Student: What is the target, and what are we starting from? I have a SET domain-containing protein from Agaricomycetes, possibly one domain of a longer chain, and a 66-residue minibinder.
Target sequence: MPPNQWPSNVQYISTCSYHFSVPKDMRAFLADGATSVEKTNSQSLVVIRRISSPTHPAKGQFGLFSTSKIPTKTHIVDYIGEIHCDEREDSDYDLSLYRDGDLSVGIDASRMGNEGRFVNDYRGVQDKPNAICVDARTRSGLTMRIESCRTIKKGEEILVSYGKAWWQARRLAE
Starting binder sequence: MTLVEIFRGFSSDDLRTIFRILFKGDITDEGAEEEASIVRNGSDEEAEEAIDVALYYYERARSMPQ

The two are predicted to dock like this:
Amino acid sequence: MPPNQWPSNVQYISTCSYHFSVPKDMRAFLADGATSVEKTNSQSLVVIRRISSPTHPAKGQFGLFSTSKIPTKTHIVDYIGEIHCDEREDSDYDLSLYRDGDLSVGIDASRMGNEGRFVNDYRGVQDKPNAICVDARTRSGLTMRIESCRTIKKGEEILVSYGKAWWQARRLAE
Amino acid sequence: MTLVEIFRGFSSDDLRTIFRILFKGDITDEGAEEEASIVRNGSDEEAEEAIDVALYYYERARSMPQ
């Protein structure tokens, strides 16, 4: 069941979906049985909220906020979406997962995903991120995990770094 | 020597540079100054936490999305 505030034009999914652009041998590699990763509790550590702060770069859009105090080094949520190898240049939700020579594997959450797609960049909000993206082998195969890198207070926004390359790619439109 | 003692052996300018490196540039100048101040002027526990957070970031974080 989708969480509150979930957009009607995006399918909520709990495990990544493989697009047909992913070659079969790459799909087998990515989906290979994984590292045991302890799940966080059965209740979500996160809630989707509209951003109302006038100084926030994503004002009027949504962000991901903690529902409780989150200790450091805690698995918050996985970044779930469509795993693909085709070009997704018009997506604001495509994150790089893996690269093998000329083959680039992304996770695109523009049309399907989970709460991870609402995590915002720290820039313009605070001086440094409070969470990181790490790759991990999970029950869904190789994916990206969002985990805290310091204690996050109840109600605090979860913020990562999108990275310089992400921002530069968006400037290609000018 | 503890990590706190090692870090406190650096100048404030060097500490700011070290924190910018450890956070892989994902920290503002103001943030790096704050971390350097915590190391130099904070309690041993506060300094240890600041160092641990930065080292953890350095070891595990990768930029997102790409």

Tutor: SET domains are best known as lysine methyltransferases. The site here is mixed. The target offers a greasy patch around L95, I132, C133, Y162 and W166, basic residues K73, R123, K128 and R150, and acidic D127, D135 and E147. The binder meets it with its second and fourth helices, the loop around D26 to T28, and its C-terminal tail. Everything said here about structure or binding is inferred by computation, not observed in an experiment.

Student: First, D26S/D52K. D26 is in a loop and D52 in helix 4. Is this mutant a tighter or looser binder than the parent?

Tutor: Looser, by a wide predicted margin, so the parent stays. In the parent, D26 forms a salt bridge with the target's R123 and also touches Y122, P129 and S161, while D52 pairs with K73. The mutant has no reliable modelled placement, so its new contacts can't be read. Probably the lost charge hurts: serine can't pair with R123, and K52 would face K73 with like charge. The two effects can't be separated.

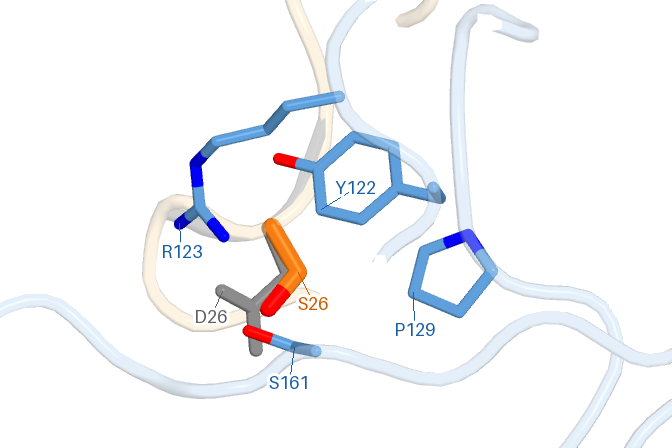
Close-up of D26S laid onto the parent's pose, with the old side chain gray, the new one orange, and target residues Y122, R123, P129 and S161 blue. Dashes in these pictures mark polar contacts in a single prediction; the text follows the consensus of the predictions, so the two can differ.

Student: Next, F23M/P65D. F23 sits in helix 2 and P65 in the C-terminal tail. How does this pair alter the interaction?

Tutor: The interaction is predicted to be greatly diminished, and the parent is kept. F23 lies against the target's K128, and P65 rests on L95. Again the model gives no dependable pose. One likely problem is D65, which would bring a negative charge to greasy L95, beside the target's own D94. M23 also gives up an aromatic ring, so the blame can't be assigned.

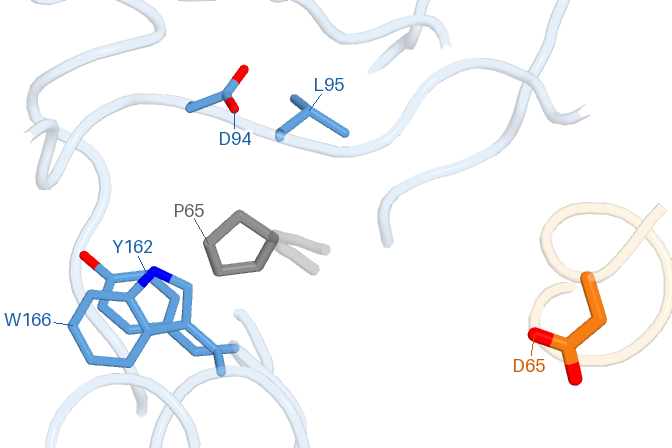
Close-up of P65D laid onto the parent's pose, with target residues D94, L95, Y162 and W166.

Student: Now P65F alone, at the same tail position. What is the likely consequence for target engagement?

Tutor: Much stronger engagement, by prediction, and P65F becomes part of the parent. P65 touched only L95. F65 reaches Y93, D94, L95, Y162 and W166, and its backbone pairs with that of Y162. Next to it, M64 gains contacts with V119 and I146 and a backbone pairing with S96. With a single substitution, the credit is clear: a large aromatic side chain probably suits this greasy, aromatic patch far better than a small proline.

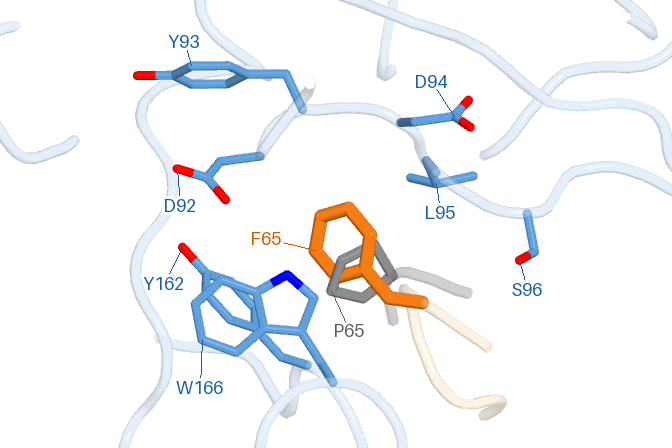
Close-up of P65F, with target residues D92, Y93, D94, L95, S96, Y162 and W166.

Student: Q66N changes the last residue of the binder. Is it an improvement?

Tutor: No, it's predicted to be on par, so the parent keeps Q66. Q66 touches the target's S96 and bonds to it through its own backbone. N66 keeps the touch but loses that bond. Asparagine is a shorter side chain with the same amide group, which may be why so little changes.

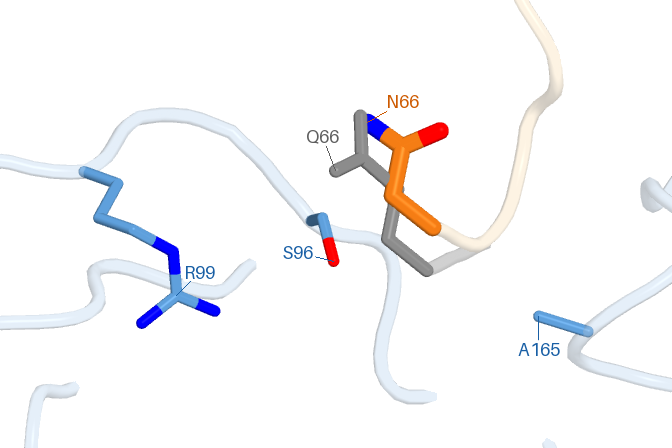
Close-up of Q66N, with target residues S96, R99 and A165.

Student: I27S/F65Y pairs a loop substitution with one at the new tail phenylalanine. Tighter or looser?

Tutor: Looser, according to the prediction, and the parent stands. I27 lies against K128 and bonds to Y122 through its backbone; S27 keeps only the K128 contact. Y65 holds on to D94, L95, Y162 and W166 and adds a side-chain bond to the backbone of D92, but it loses Y93. The small, polar serine may be the weaker fit, though the added hydroxyl at 65 could matter too. The pair doesn't tell us which.

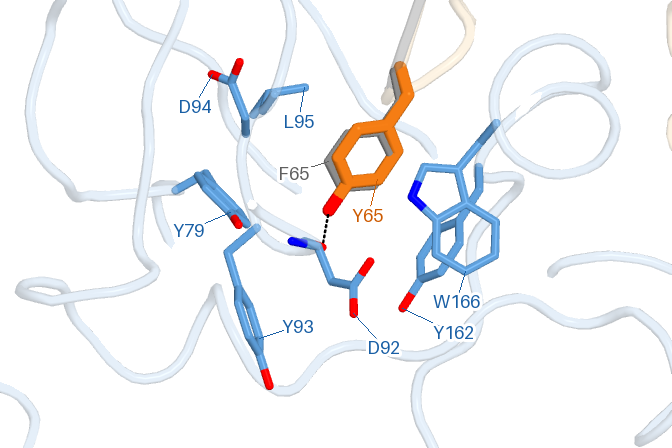
Close-up of F65Y, with target residues Y79, D92, Y93, D94, L95, Y162 and W166.

Student: V53E/M64F touches helix 4 and the tail. How does it alter the interaction?

Tutor: The interaction is predicted to be enhanced, and both substitutions join the parent. V53 only grazes the target's C149 and R150, whereas E53 forms a salt bridge with K128 and lies along R150. F64 fills the same pocket as M64, among Y79, L95, V119, C133, I146, V160 and Y162, but loses a backbone pairing with S96. An acid facing two basic residues is a plausible source of the gain, but neither change was tested alone.

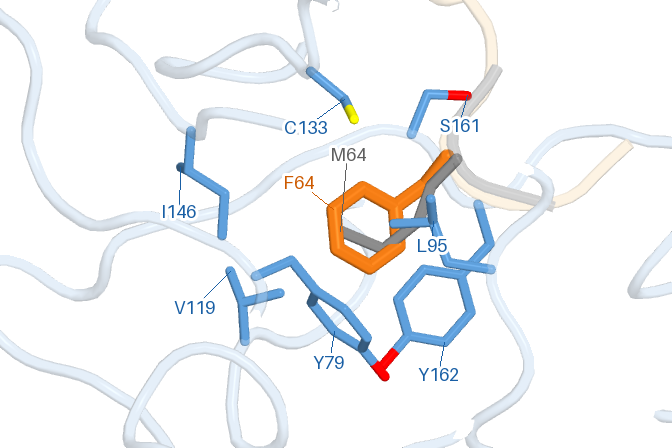
Close-up of M64F, with target residues Y79, L95, V119, C133, I146, S161 and Y162.

Student: Y56F/S63T: one in helix 4, one in the loop before the tail. What should happen to engagement?

Tutor: Probably no change, so the parent is kept. Y56 bonds to the target's E147 and touches K73, I132 and C149. F56 loses the bond but keeps all three touches. Residue 63 has only glancing contact either way. The ring seems to matter more here than the hydroxyl, as far as a paired test can show.

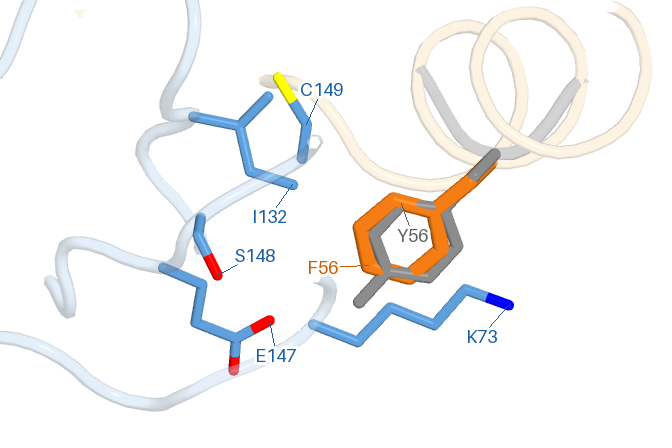
Close-up of Y56F, with target residues K73, I132, E147, S148 and C149.

Student: D29E lengthens an acid in helix 3. Is it an improvement on the parent?

Tutor: No, it's on par in the prediction, and D29 stays. Neither D29 nor E29 has a steady contact with the target, and the charge is the same. R62 picks up a salt bridge with D135 in this model, and Q66 touches S96, but neither shift comes with a better outcome.

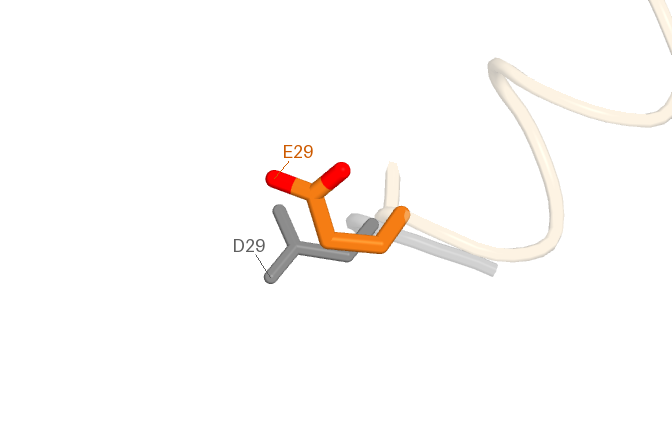
Close-up of D29E, with no target residue near enough to be drawn.

Student: D26W/F65I returns to two positions we've seen. Tighter or looser?

Tutor: Much looser, by prediction, and the parent is unchanged. W26 still touches Y122 and S161 but has no charge to pair with the target's R123, and it loses P129. I65 keeps W166 and adds A165, while giving up Y93, D94, L95, Y162 and the backbone pairing. Losing the acid and losing the aromatic ring are both plausible causes, and they come together here.

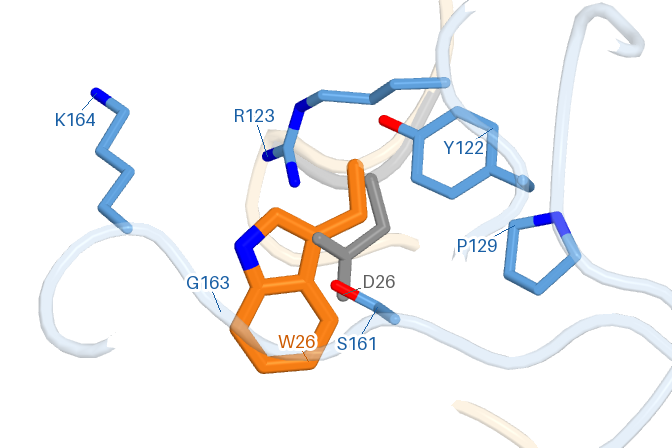
Close-up of D26W, with target residues Y122, R123, P129, S161, G163 and K164.

Student: I27T/R62K is next, both in loops. How is the interaction altered?

Tutor: It is predicted to be diminished, so the parent holds. T27 keeps I27's listed contacts with Y122 and K128. K62 gains a salt bridge with the target's D135 but loses the bond from R62's side chain to the backbone of S96. Elsewhere, E53 loses its salt bridge with K128 and Y56 its touch on C149. Those losses fit a weaker result, but the contacts don't show which substitution causes them.

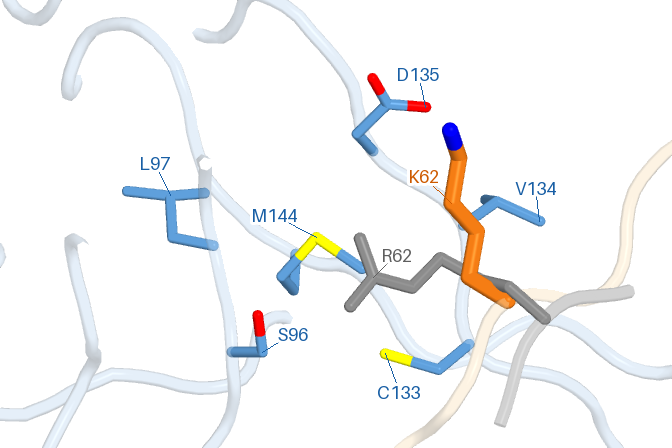
Close-up of R62K, with target residues S96, L97, C133, V134, D135 and M144.

Student: D52Q/F65G removes a charge in helix 4 and a whole side chain in the tail. What follows for engagement?

Tutor: Probably no change, and the parent stays. That is surprising. Q52 has no steady contact, so the salt bridge with K73 is gone, and G65 keeps only its backbone pairing with Y162. F64 does gain backbone pairings with S96 and Y162, but the contacts don't really explain the level result. It does caution us that F65 may count for less now that its surroundings have changed.

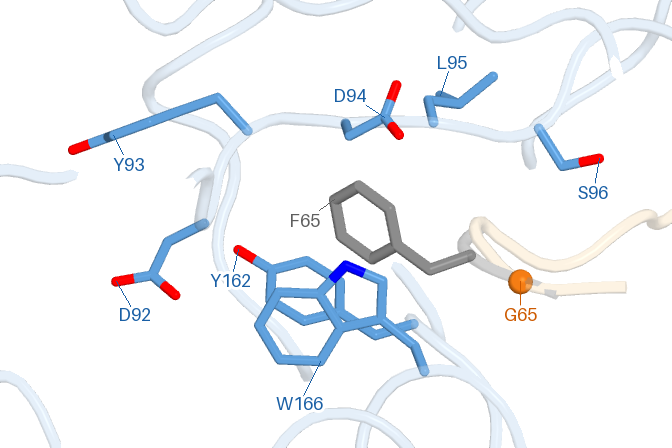
Close-up of F65G, with target residues D92, Y93, D94, L95, S96, Y162 and W166.

Student: S63N/F64M puts methionine back at 64. An improvement?

Tutor: No, it's predicted to be on par, and the parent keeps F64. M64 still reaches Y79, L95, V119, C133 and Y162, loses I146 and V160, and regains a backbone pairing with the target's S96. N63 rests on G163. Both phenylalanine and methionine are large and greasy, which probably makes them near equals in this pocket.

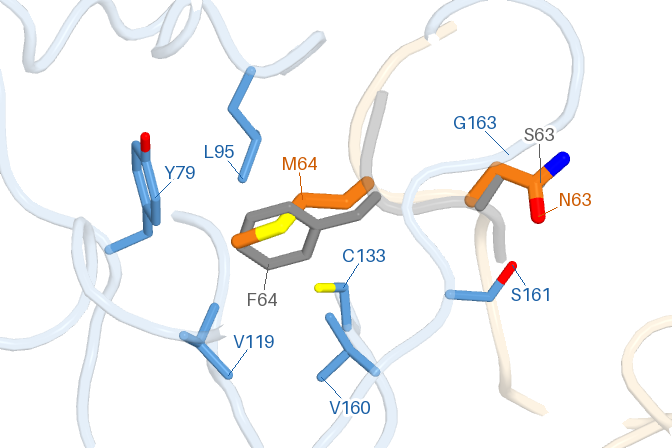
Close-up of F64M and S63N, with target residues Y79, L95, V119, C133, V160, S161 and G163.

Student: D26Y/T28V changes two residues in the same loop. Tighter or looser?

Tutor: Far looser, by prediction, so the parent remains. D26 pairs with R123, and T28 bonds to the target's D127 through both side chain and backbone. The mutant has no trustworthy pose to compare. Y26 lacks the negative charge and V28 lacks the hydroxyl, so either loss may contribute.

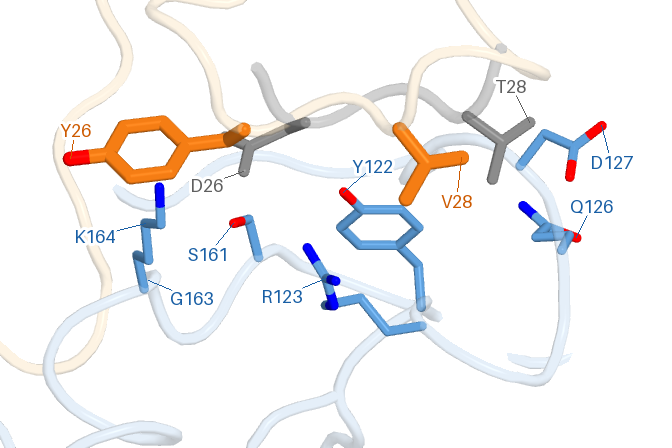
Close-up of D26Y and T28V, with target residues Y122, R123, Q126, D127, S161, G163 and K164.

Student: F23P, alone, in helix 2. How does it alter the interaction?

Tutor: The interaction is predicted to be greatly diminished, and F23 stays. P23 has no steady contact with the target, and E35 no longer touches K128 either. Proline has no aromatic ring and is usually a poor fit within a helix, so the harm may come from lost contact, a disturbed helix, or both.

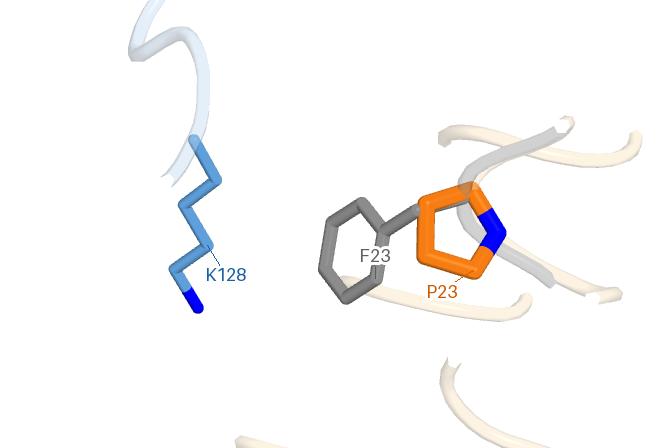
Close-up of F23P, with target residue K128.

Student: D14T/F64R: D14 is in helix 2, and F64 sits in that greasy pocket. What is the likely consequence?

Tutor: Probably stronger engagement, and both substitutions enter the parent. R64 leaves most of F64's greasy contacts behind. Instead it forms a salt bridge with D135, bonds through its side chain to the backbone of S96 and L97, and touches M144. F65 now also reaches C133 and V160, though R62 loses its contacts with S96, C133 and M144. Residue 14 has no steady contact before or after, so R64's charge facing D135 is the likelier source, though it wasn't isolated.

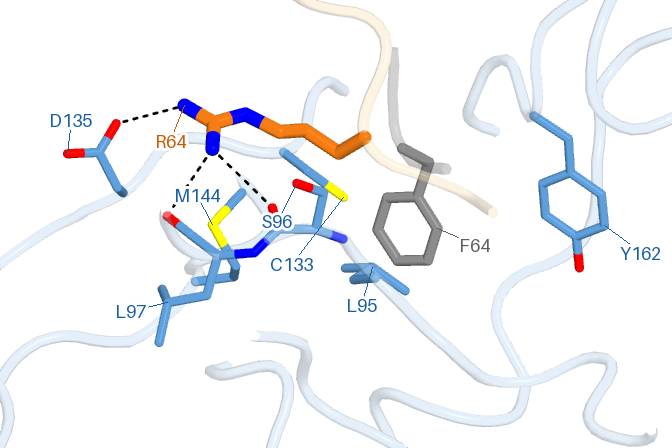
Close-up of F64R, with target residues L95, S96, L97, C133, D135, M144 and Y162.

Student: Y57K/R64M changes helix 4 and the tail. Is it an improvement on this parent?

Tutor: No, it's a large step backward in the prediction, and the parent is kept. Y57 touches P129, I132 and C149; K57 keeps only I132. M64 returns to the greasy pocket and loses the salt bridge with D135, while F65 loses C133 and V160. Methionine at 64 was tolerated in an earlier parent, so a charged lysine replacing an aromatic ring may be the greater fault, but the pair leaves that open.

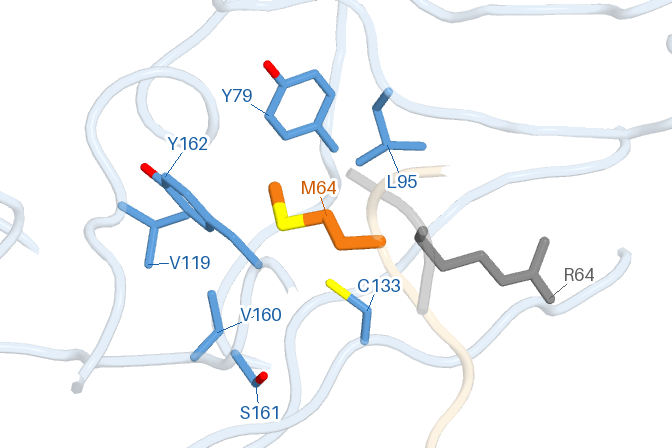
Close-up of R64M, with target residues Y79, L95, V119, C133, V160, S161 and Y162.

Student: So which design is the overall best?

Tutor: The parent that has just survived, carrying D14T, V53E, M64R and P65F. It is predicted to bind far better than the start.
Final binder sequence: MTLVEIFRGFSSDTLRTIFRILFKGDITDEGAEEEASIVRNGSDEEAEEAIDEALYYYERARSRFQ

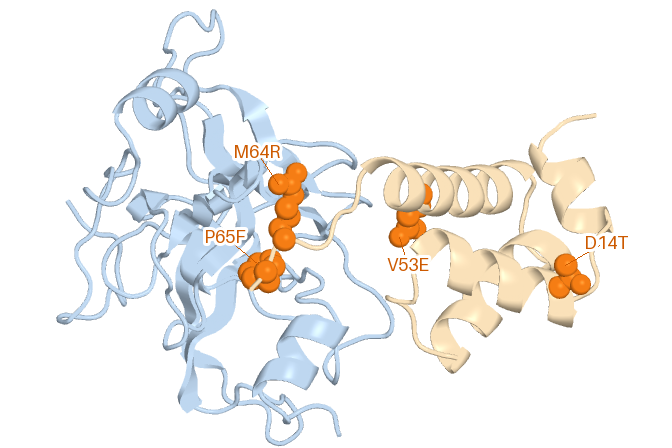
The whole final complex, with the target pale blue, the binder pale orange, and the side chains that differ from the start shown as orange spheres.

Student: What does this target want from a binder?

Tutor: The predictions favor an aromatic residue at 23, against K128; proline alone there is very costly. They favor an acid at 26, facing R123: serine, tryptophan and tyrosine all did badly, though always alongside another change. At 27, isoleucine looks safer than serine or threonine, with the same caveat.

In helix 4, they favor glutamate at 53, near K128 and R150, and an aromatic ring at 57. Position 56 seems to need its ring more than its hydroxyl. At 52, aspartate pairs with K73, yet glutamine was tolerated in a pair, so that charge may be optional.

In the tail, phenylalanine at 65 brought the clearest gain, over proline, though glycine's level result in a later pair leaves its present worth uncertain. At 64, greasy side chains work, but arginine, reaching D135 and the backbone of S96 and L97, looks better. What the predictions advise against is losing the acid at 26, putting proline at 23 and, more tentatively, placing an acid at 65 or a lysine at 57.